# Mutating a minibinder against a putative MmcQ/YjbR-family DNA-binding protein

Our target is a putative DNA-binding protein of the MmcQ/YjbR family, from Pseudomonadota.

The target sequence: MDLQQTQRFCAGLPGATVTEWGEPANLLAYFVGGKRFAHFKTSAPERWRFSFKVAPERFLELTDQPGIKPARWLGRYRWITVVDVCAMPDEELQSLIRWSYRAALATLSRARQREIAGTTTTPANQPARVKKRQVSPR

Our starting minibinder: GKLTAEQWDERVDQRMGQRYDAAEVRVDRILRARQRREPGFAATPAEFEKAFSNMMADVLFAMQPAIFAELNAELAQ

Here is the predicted structure of the unmutated complex.
Amino acid sequence: MDLQQTQRFCAGLPGATVTEWGEPANLLAYFVGGKRFAHFKTSAPERWRFSFKVAPERFLELTDQPGIKPARWLGRYRWITVVDVCAMPDEELQSLIRWSYRAALATLSRARQREIAGTTTTPANQPARVKKRQVSPR
Amino acid sequence: GKLTAEQWDERVDQRMGQRYDAAEVRVDRILRARQRREPGFAATPAEFEKAFSNMMADVLFAMQPAIFAELNAELAQ
């Protein structure tokens, strides 16, 4: 997937929301139920590097690949950074993003998970550029 | 003083690194207190590691706005 296709894929997941922060954060981030599951850096030198959580058993083999590295600060907690989303096969990237989305979803109550599973997303419209409140740690 | 985007990110990394151990201690205390209140919460080492990892990511993401405000205030001097 190219950059825009990746953005549309993230925004199209059930109940997904998007938040963009300008300077100094420079992030475009995707949430489900207030939990972040992916983000882009939007400033140089790391512009459009894409980060998300992976399964613990996948972390080392993924980060050994060219163009994939532990995420800044969050690598200890199994977040990776993909330097160029275009370099990864589409189905692999989609599968990894879905895992991160499901991991975020799983931190919510069962009632919230069922409510979100019933949500219809509109694939044609947007990452909404609406500020979203991050959920405090539980 | 003005910083390049790279210099800014390096300063953020330093501030995150300074808080890292304290954040881990706090998250451990919160989760241990929850274990005492809720028998069965994070009862295995693997379940505890998962809960710790999830909360640490949330805490580290939440620290960014405060770090940015600190850096902006220092650079305005």

Every structure and every effect we discuss is a prediction, and none comes from a binding measurement.

## D13N/D21G

We begin with D13N/D21G, in the binder's first helix, and this mutant is expected to enhance affinity. The starting design cannot be placed reliably on the target. Now N13 rests against target R72 and W73 and hydrogen-bonds to W73, while G21 makes no lasting contact. We cannot divide the credit here, and both mutations enter our working design.

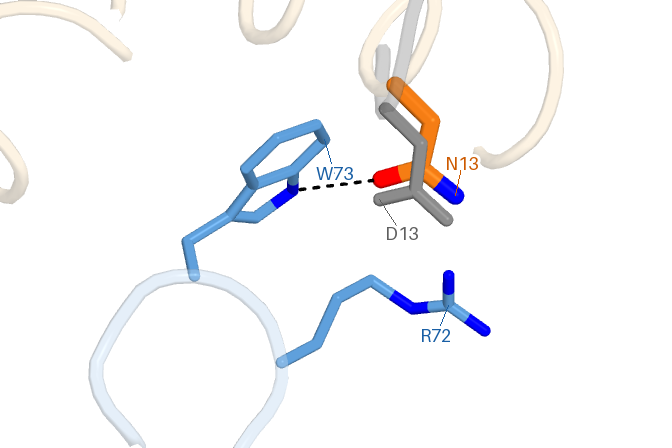
D13N beside target R72 and W73, with the old side chain gray, the new one orange and target residues blue. Only one of the repeated predictions is pictured each time, with dashes for its possible hydrogen bonds; the text counts only contacts that most of the models share.

## F52V/Q64M

Moving to helix 2, F52V/Q64M is predicted to destabilize the complex. Binder F52 lies against target Y77, and Q64 only grazes target L27. The mutant has no dependable binding mode. Perhaps valine is too short to replace the ring, though Q64M may contribute. We keep neither.

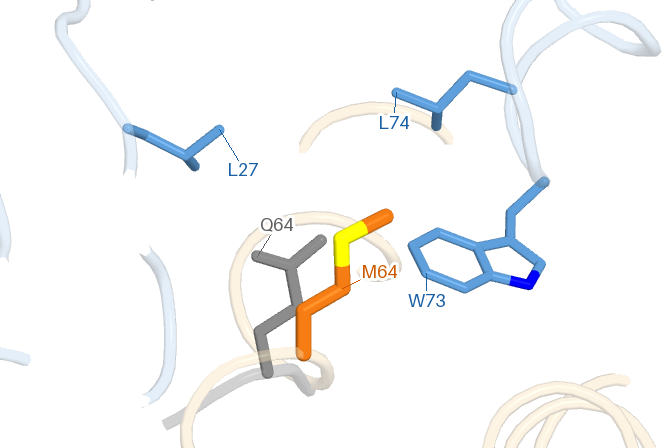
Q64M with target L27, W73 and L74.

## V25A

V25A, in helix 1, is predicted to be advantageous. Neither valine nor alanine holds a contact with the target, so the interface does not tell us why. Alanine generally suits helices better, which might help the fold. It joins the working design.

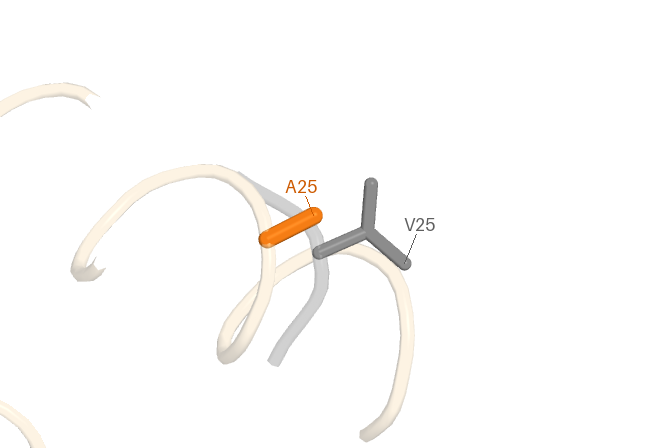
V25A, with no target residue near enough to draw.

## E24S/D58K

E24S/D58K is expected to be a much weaker binder. In the working design, E24 on helix 1 forms a salt bridge with target R76 and a hydrogen bond with Y77, while D58 on helix 2 pairs with target K35. We remove one negative charge and reverse the other, and no clear pose survives. Either could be responsible, and both acids stay.

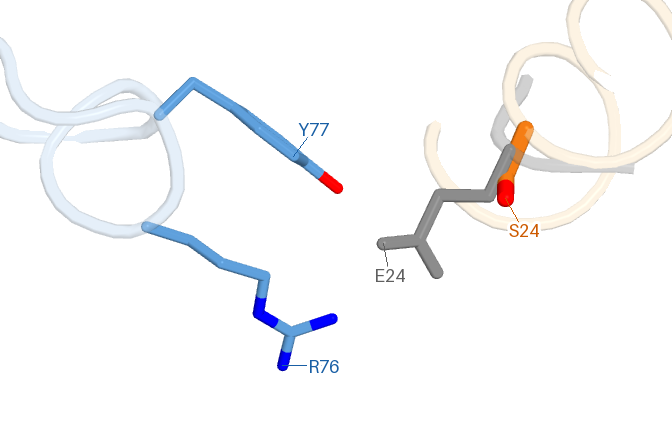
E24S near target R76 and Y77, with the mutant laid onto the earlier pose.

## F61W

F61W is predicted to diminish binding sharply. Binder F61, on helix 2, nestles among target R36, H39, L74 and W79. With tryptophan, the binder's placement becomes uncertain, perhaps because the larger ring does not fit. We retain phenylalanine.

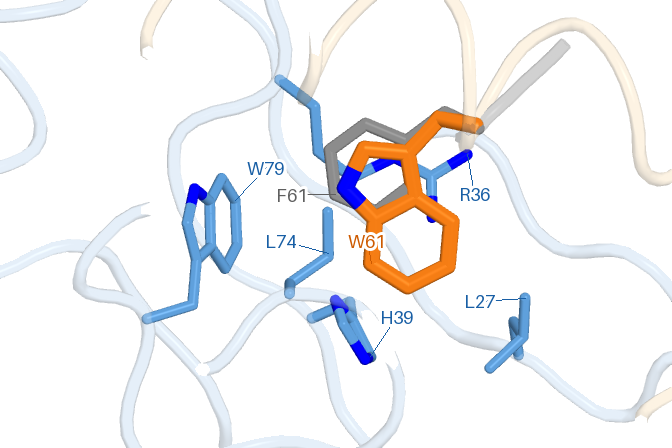
F61W among target L27, R36, H39, L74 and W79.

## F61D

At the same position, F61D is predicted to be highly damaging. Aspartate might pair with target R36, but it offers little surface for L74 and W79, and again no reliable complex emerges. Both mutants suggest a site that wants a nonpolar group of a particular size, so F61 stays.

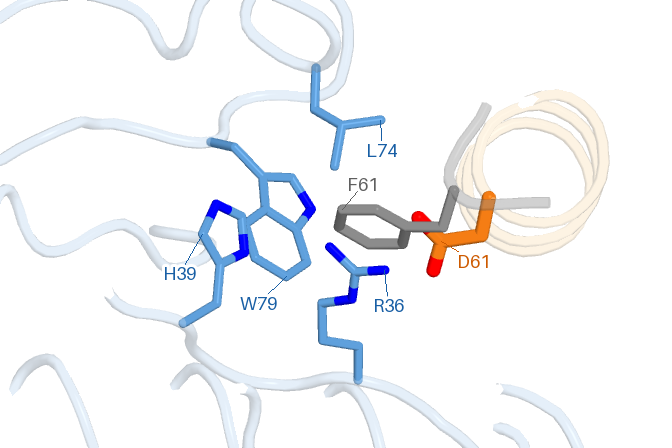
F61D with target R36, H39, L74 and W79.

## F52M/N54L

We expect F52M/N54L to reduce affinity greatly. On helix 2, F52 supplies a ring against target Y77, and N54 hydrogen-bonds to target K53 while touching T107. Methionine is not aromatic, and leucine's side chain cannot hydrogen-bond. The mutant finds no settled position, and we drop it without knowing which change matters more.

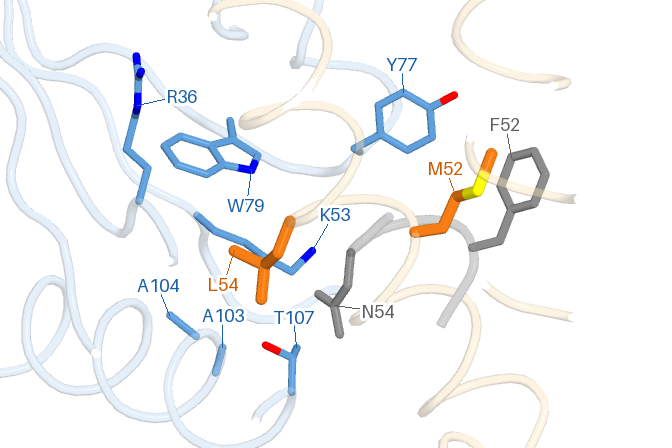
F52M/N54L with target residues including K53, Y77, W79 and T107.

## W8Y/N72S

W8Y/N72S is predicted to be tolerated, with essentially no change. On helix 1, tyrosine covers target P24 as tryptophan does, and rings commonly pack well on proline. Binder position 72, on helix 2, has no persistent contact either way. Binder D9 loses its salt bridge to target R72, without apparent net cost. With nothing gained, the working design stands.

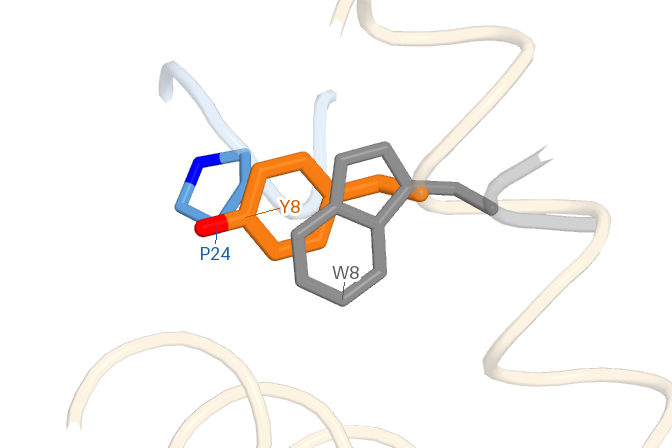
W8Y beside target P24.

## M56W

M56W is predicted to destabilize the complex severely. Binder M56, on helix 2, sits against target Y77, and with tryptophan the pose is no longer trustworthy. A flexible chain may fit where a rigid double ring cannot. We keep methionine.

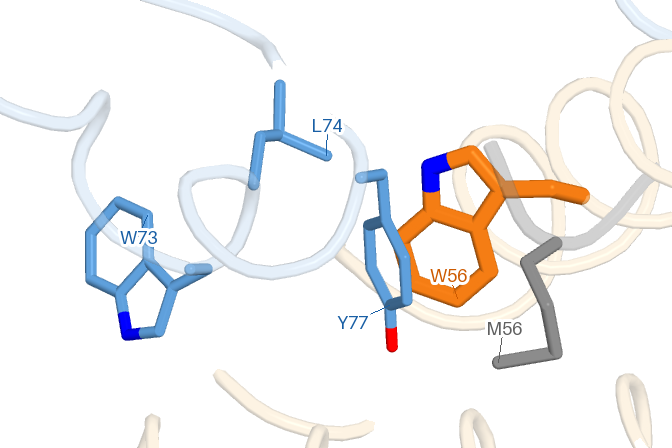
M56W near target W73, L74 and Y77.

## N13D

N13D restores the starting residue, and it is expected to reduce affinity. Aspartate keeps the packing on target R72 and W73 and the hydrogen bond to W73, and even adds a salt bridge to R72. Meanwhile binder D9 loses its own bridge to that arginine. Perhaps the two acids, one helical turn apart, compete for it. This single mutation supports neutral N13, which we keep.

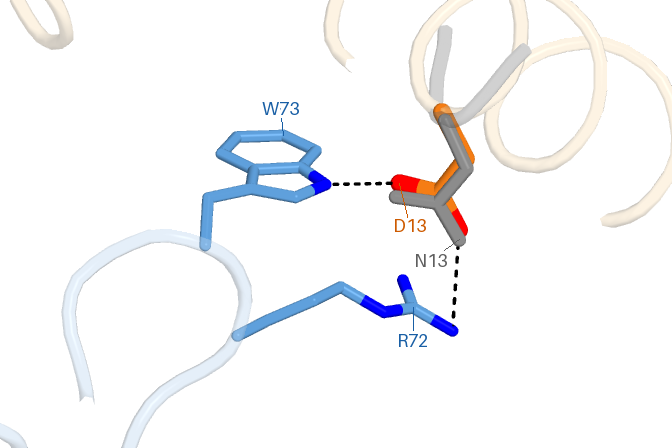
N13D beside target R72 and W73.

## D9L/N54L

D9L/N54L is expected to be a far weaker binder. Binder D9 sits near the like charge of target E46, but it also pairs with R72. Leucine removes both interactions, while N54L gives up the hydrogen bond to target K53. No convincing pose remains, and we discard the pair. Both mutants carrying N54L fare badly, but neither isolates it.

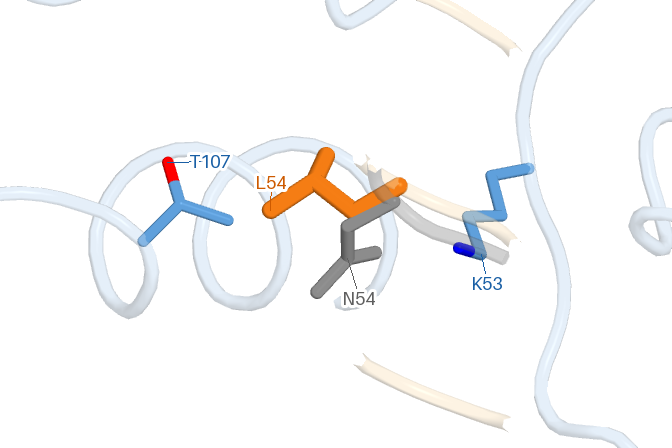
N54L near target K53 and T107, with the mutant laid onto the earlier pose.

## Y20E

Y20E, in helix 1, is predicted to diminish binding. Tyrosine packs on target W73 and hydrogen-bonds to its backbone. Glutamate still touches W73, and adds a salt bridge to target R76 and a hydrogen bond to Y77.

But the binder shifts. Its W8, K50 and N54 gain packing on target A25, P56 and K53, respectively. Its N13 loses target R72, and both E24's hydrogen bond and F52's packing on target Y77 disappear. The new contacts apparently do not repay those losses, so Y20 stays.

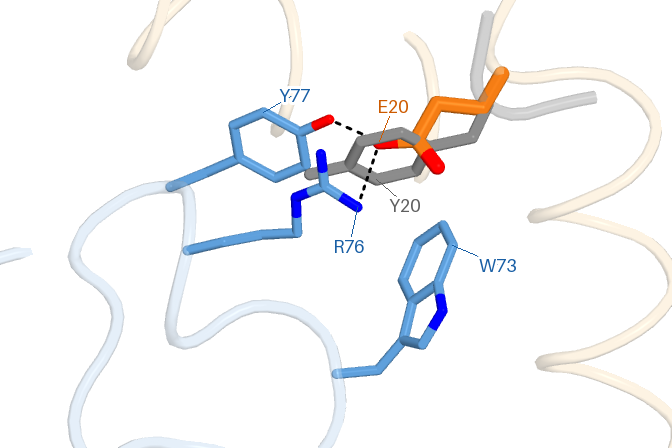
Y20E with target W73, R76 and Y77, with the old binder laid onto the new pose.

## F61P/F68Y

F61P/F68Y is predicted to be very damaging, and we cannot place this mutant with any certainty. Proline removes the ring that sits among target R36, H39, L74 and W79, and may distort helix 2. Tyrosine adds a hydroxyl where binder F68 meets target P24 and A25. The other F61 mutants make proline our suspect, but F68Y is not tested alone. Neither goes forward.

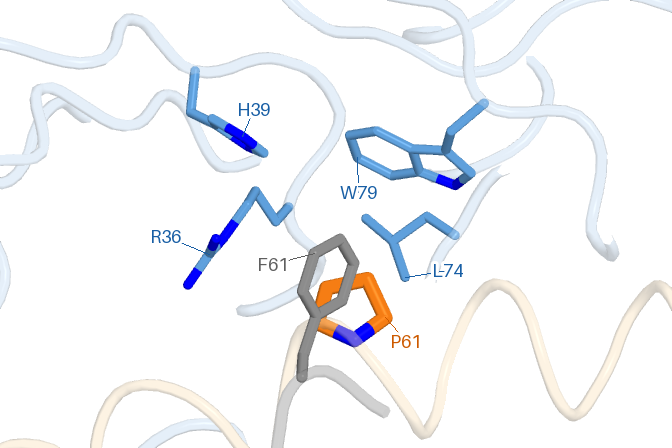
F61P with target R36, H39, L74 and W79.

## A5R

We expect A5R, early in helix 1, to reduce affinity markedly. Alanine just brushes target S43 and A44. Arginine makes a salt bridge with target E23, while binder D9 loses its bridge to target R72. That bridge also disappears in W8Y/N72S without net harm, so the contacts do not explain so large an effect. We keep alanine.

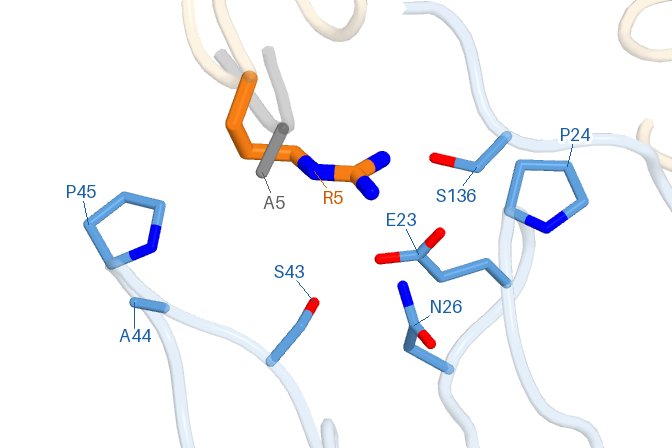
A5R with target residues including E23, S43 and A44.

## A57D

A57D, in helix 2, is predicted to boost binding substantially. Alanine hardly reaches target L74 and W79. Aspartate forms a salt bridge with target K53, and both packs on and hydrogen-bonds to W79. The pose adjusts, and binder N54 gains a backbone hydrogen bond with target K35. A short carboxylate seems well matched to the neighboring lysine and indole donors. We add A57D to the working design.

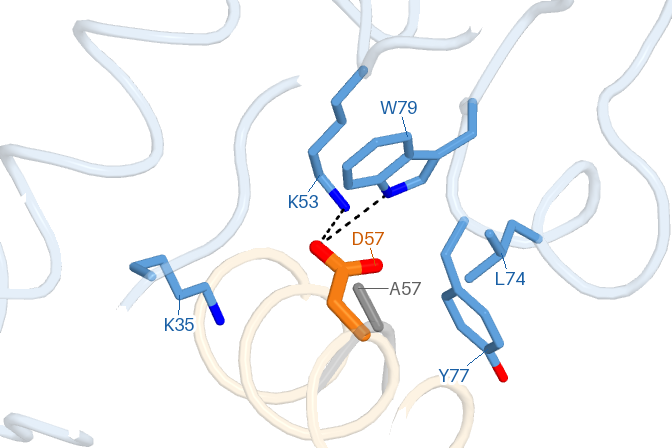
A57D with target K35, K53, L74, Y77 and W79.

## D57E/D58H

D57E/D58H is predicted to destabilize the complex strongly. Binder D57 engages target K53 and W79, and D58 packs and pairs with target K35. Glutamate keeps the charge but extends its reach, while histidine removes the neighboring negative charge. Either could explain why the pose becomes unreliable. Both aspartates remain.

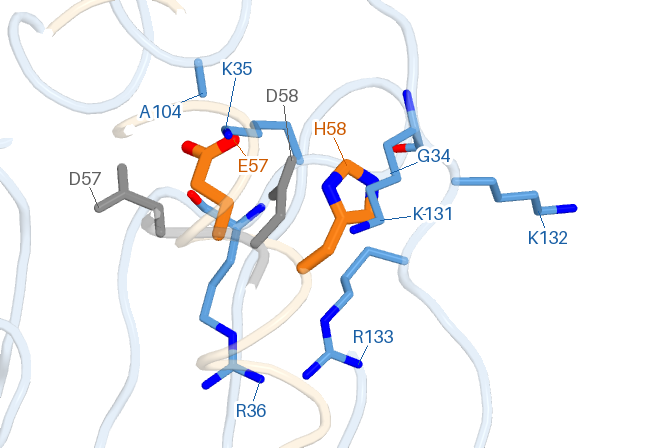
D57E/D58H near target residues including K35 and R36, with the mutant laid onto the earlier pose.

## E24P

With E24P, we expect a much weaker binder, one with no well-defined position on the target. Proline cannot replace glutamate's salt bridge to target R76 or its hydrogen bond to Y77, and it may also kink helix 1. We cannot separate those effects, and we keep E24.

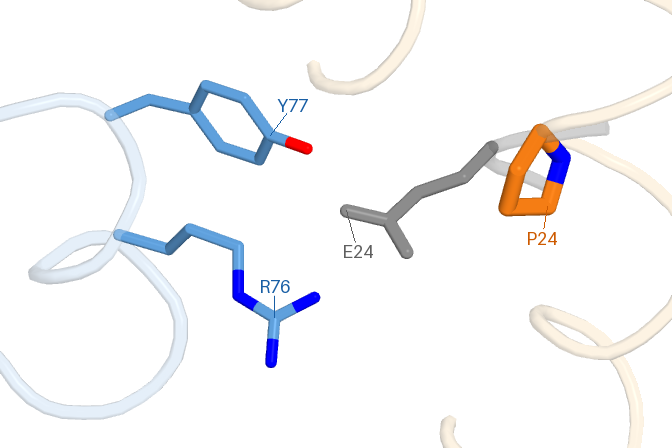
E24P near target R76 and Y77, with the mutant laid onto the earlier pose.

## K50R

K50R, on helix 2, is predicted to leave binding about unchanged. The charge is conserved, and neither side chain engages the target consistently. The working design keeps lysine.

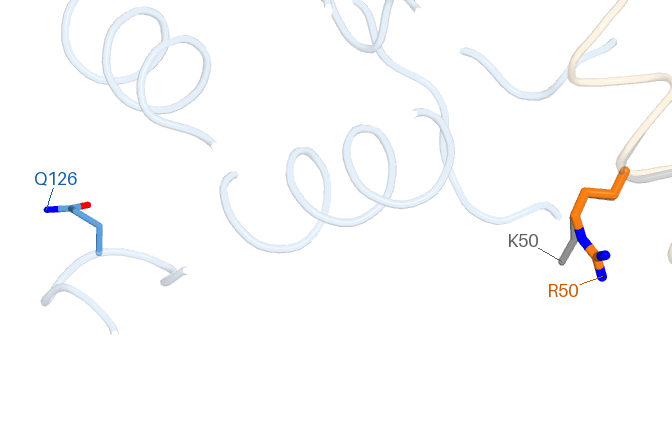
K50R near target Q126.

## Y20E

On the working design that now carries D57, Y20E is predicted to diminish binding drastically. Here tyrosine packs on both target W73 and Y77 and hydrogen-bonds to the W73 backbone. With glutamate, no credible pose is found. On both backgrounds, an acid appears to be a poor substitute for this hydroxyl-bearing ring, and we keep Y20.

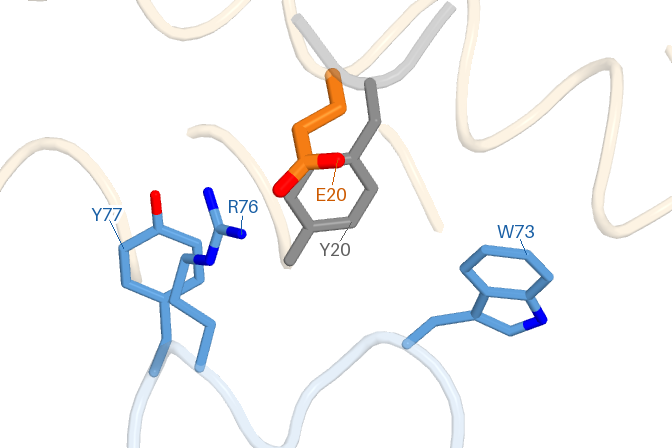
Y20E near target W73, R76 and Y77, with the mutant laid onto the earlier pose.

## D13N/D21G/V25A/A57D

Our best design carries D13N/D21G/V25A/A57D. It has a confidently modelled interface and is expected to be a far stronger binder than the start.

Its sequence: GKLTAEQWDERVNQRMGQRYGAAEARVDRILRARQRREPGFAATPAEFEKAFSNMMDDVLFAMQPAIFAELNAELAQ

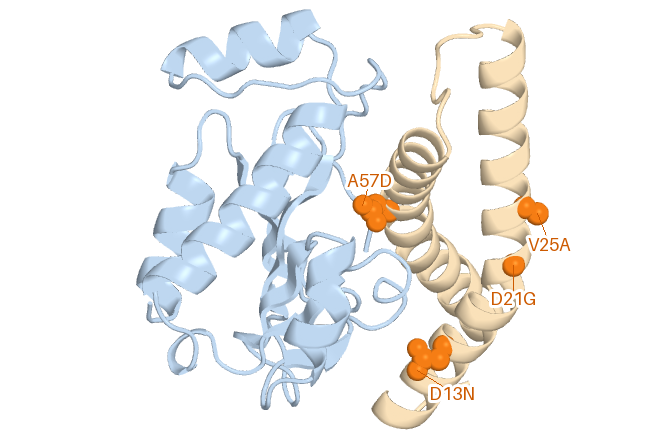
The whole final complex, with the target pale blue, the binder pale orange and side chains that differ from the start as orange spheres.

## What this target wants

The predictions favor nonpolar side chains of well-matched size on the target's W73, L74, Y77 and W79. Binder F61 sits among target R36, H39, L74 and W79, and Y20 covers target W73 and Y77. Binder F52, M56 and L60 also meet target Y77, and M16 meets W73. Binder W8 and F68 cover target P24, where tyrosine also appears acceptable at position 8.

Around this packing, they favor acids facing basic residues: binder D57 with target K53, D58 with K35, and E24 with R76. Binder D9 pairs with target R72, though that bridge seems less essential. Neutral polar groups complete the interface, with binder N13 at target W73, S53 at target K53, and N54 at target K35 and T107. The evidence for D58, N54 and F52 comes only from paired mutations.

The predictions argue against tryptophan at binder positions 56 and 61, acids at 13, 20 and 61, arginine at 5, and proline in place of these helical contacts. An added salt bridge is not enough: N13D, Y20E and A5R each make one, disturb existing contacts and are predicted to bind less well. The favored charge is the one that, like D57, turns a marginal contact into several complementary ones.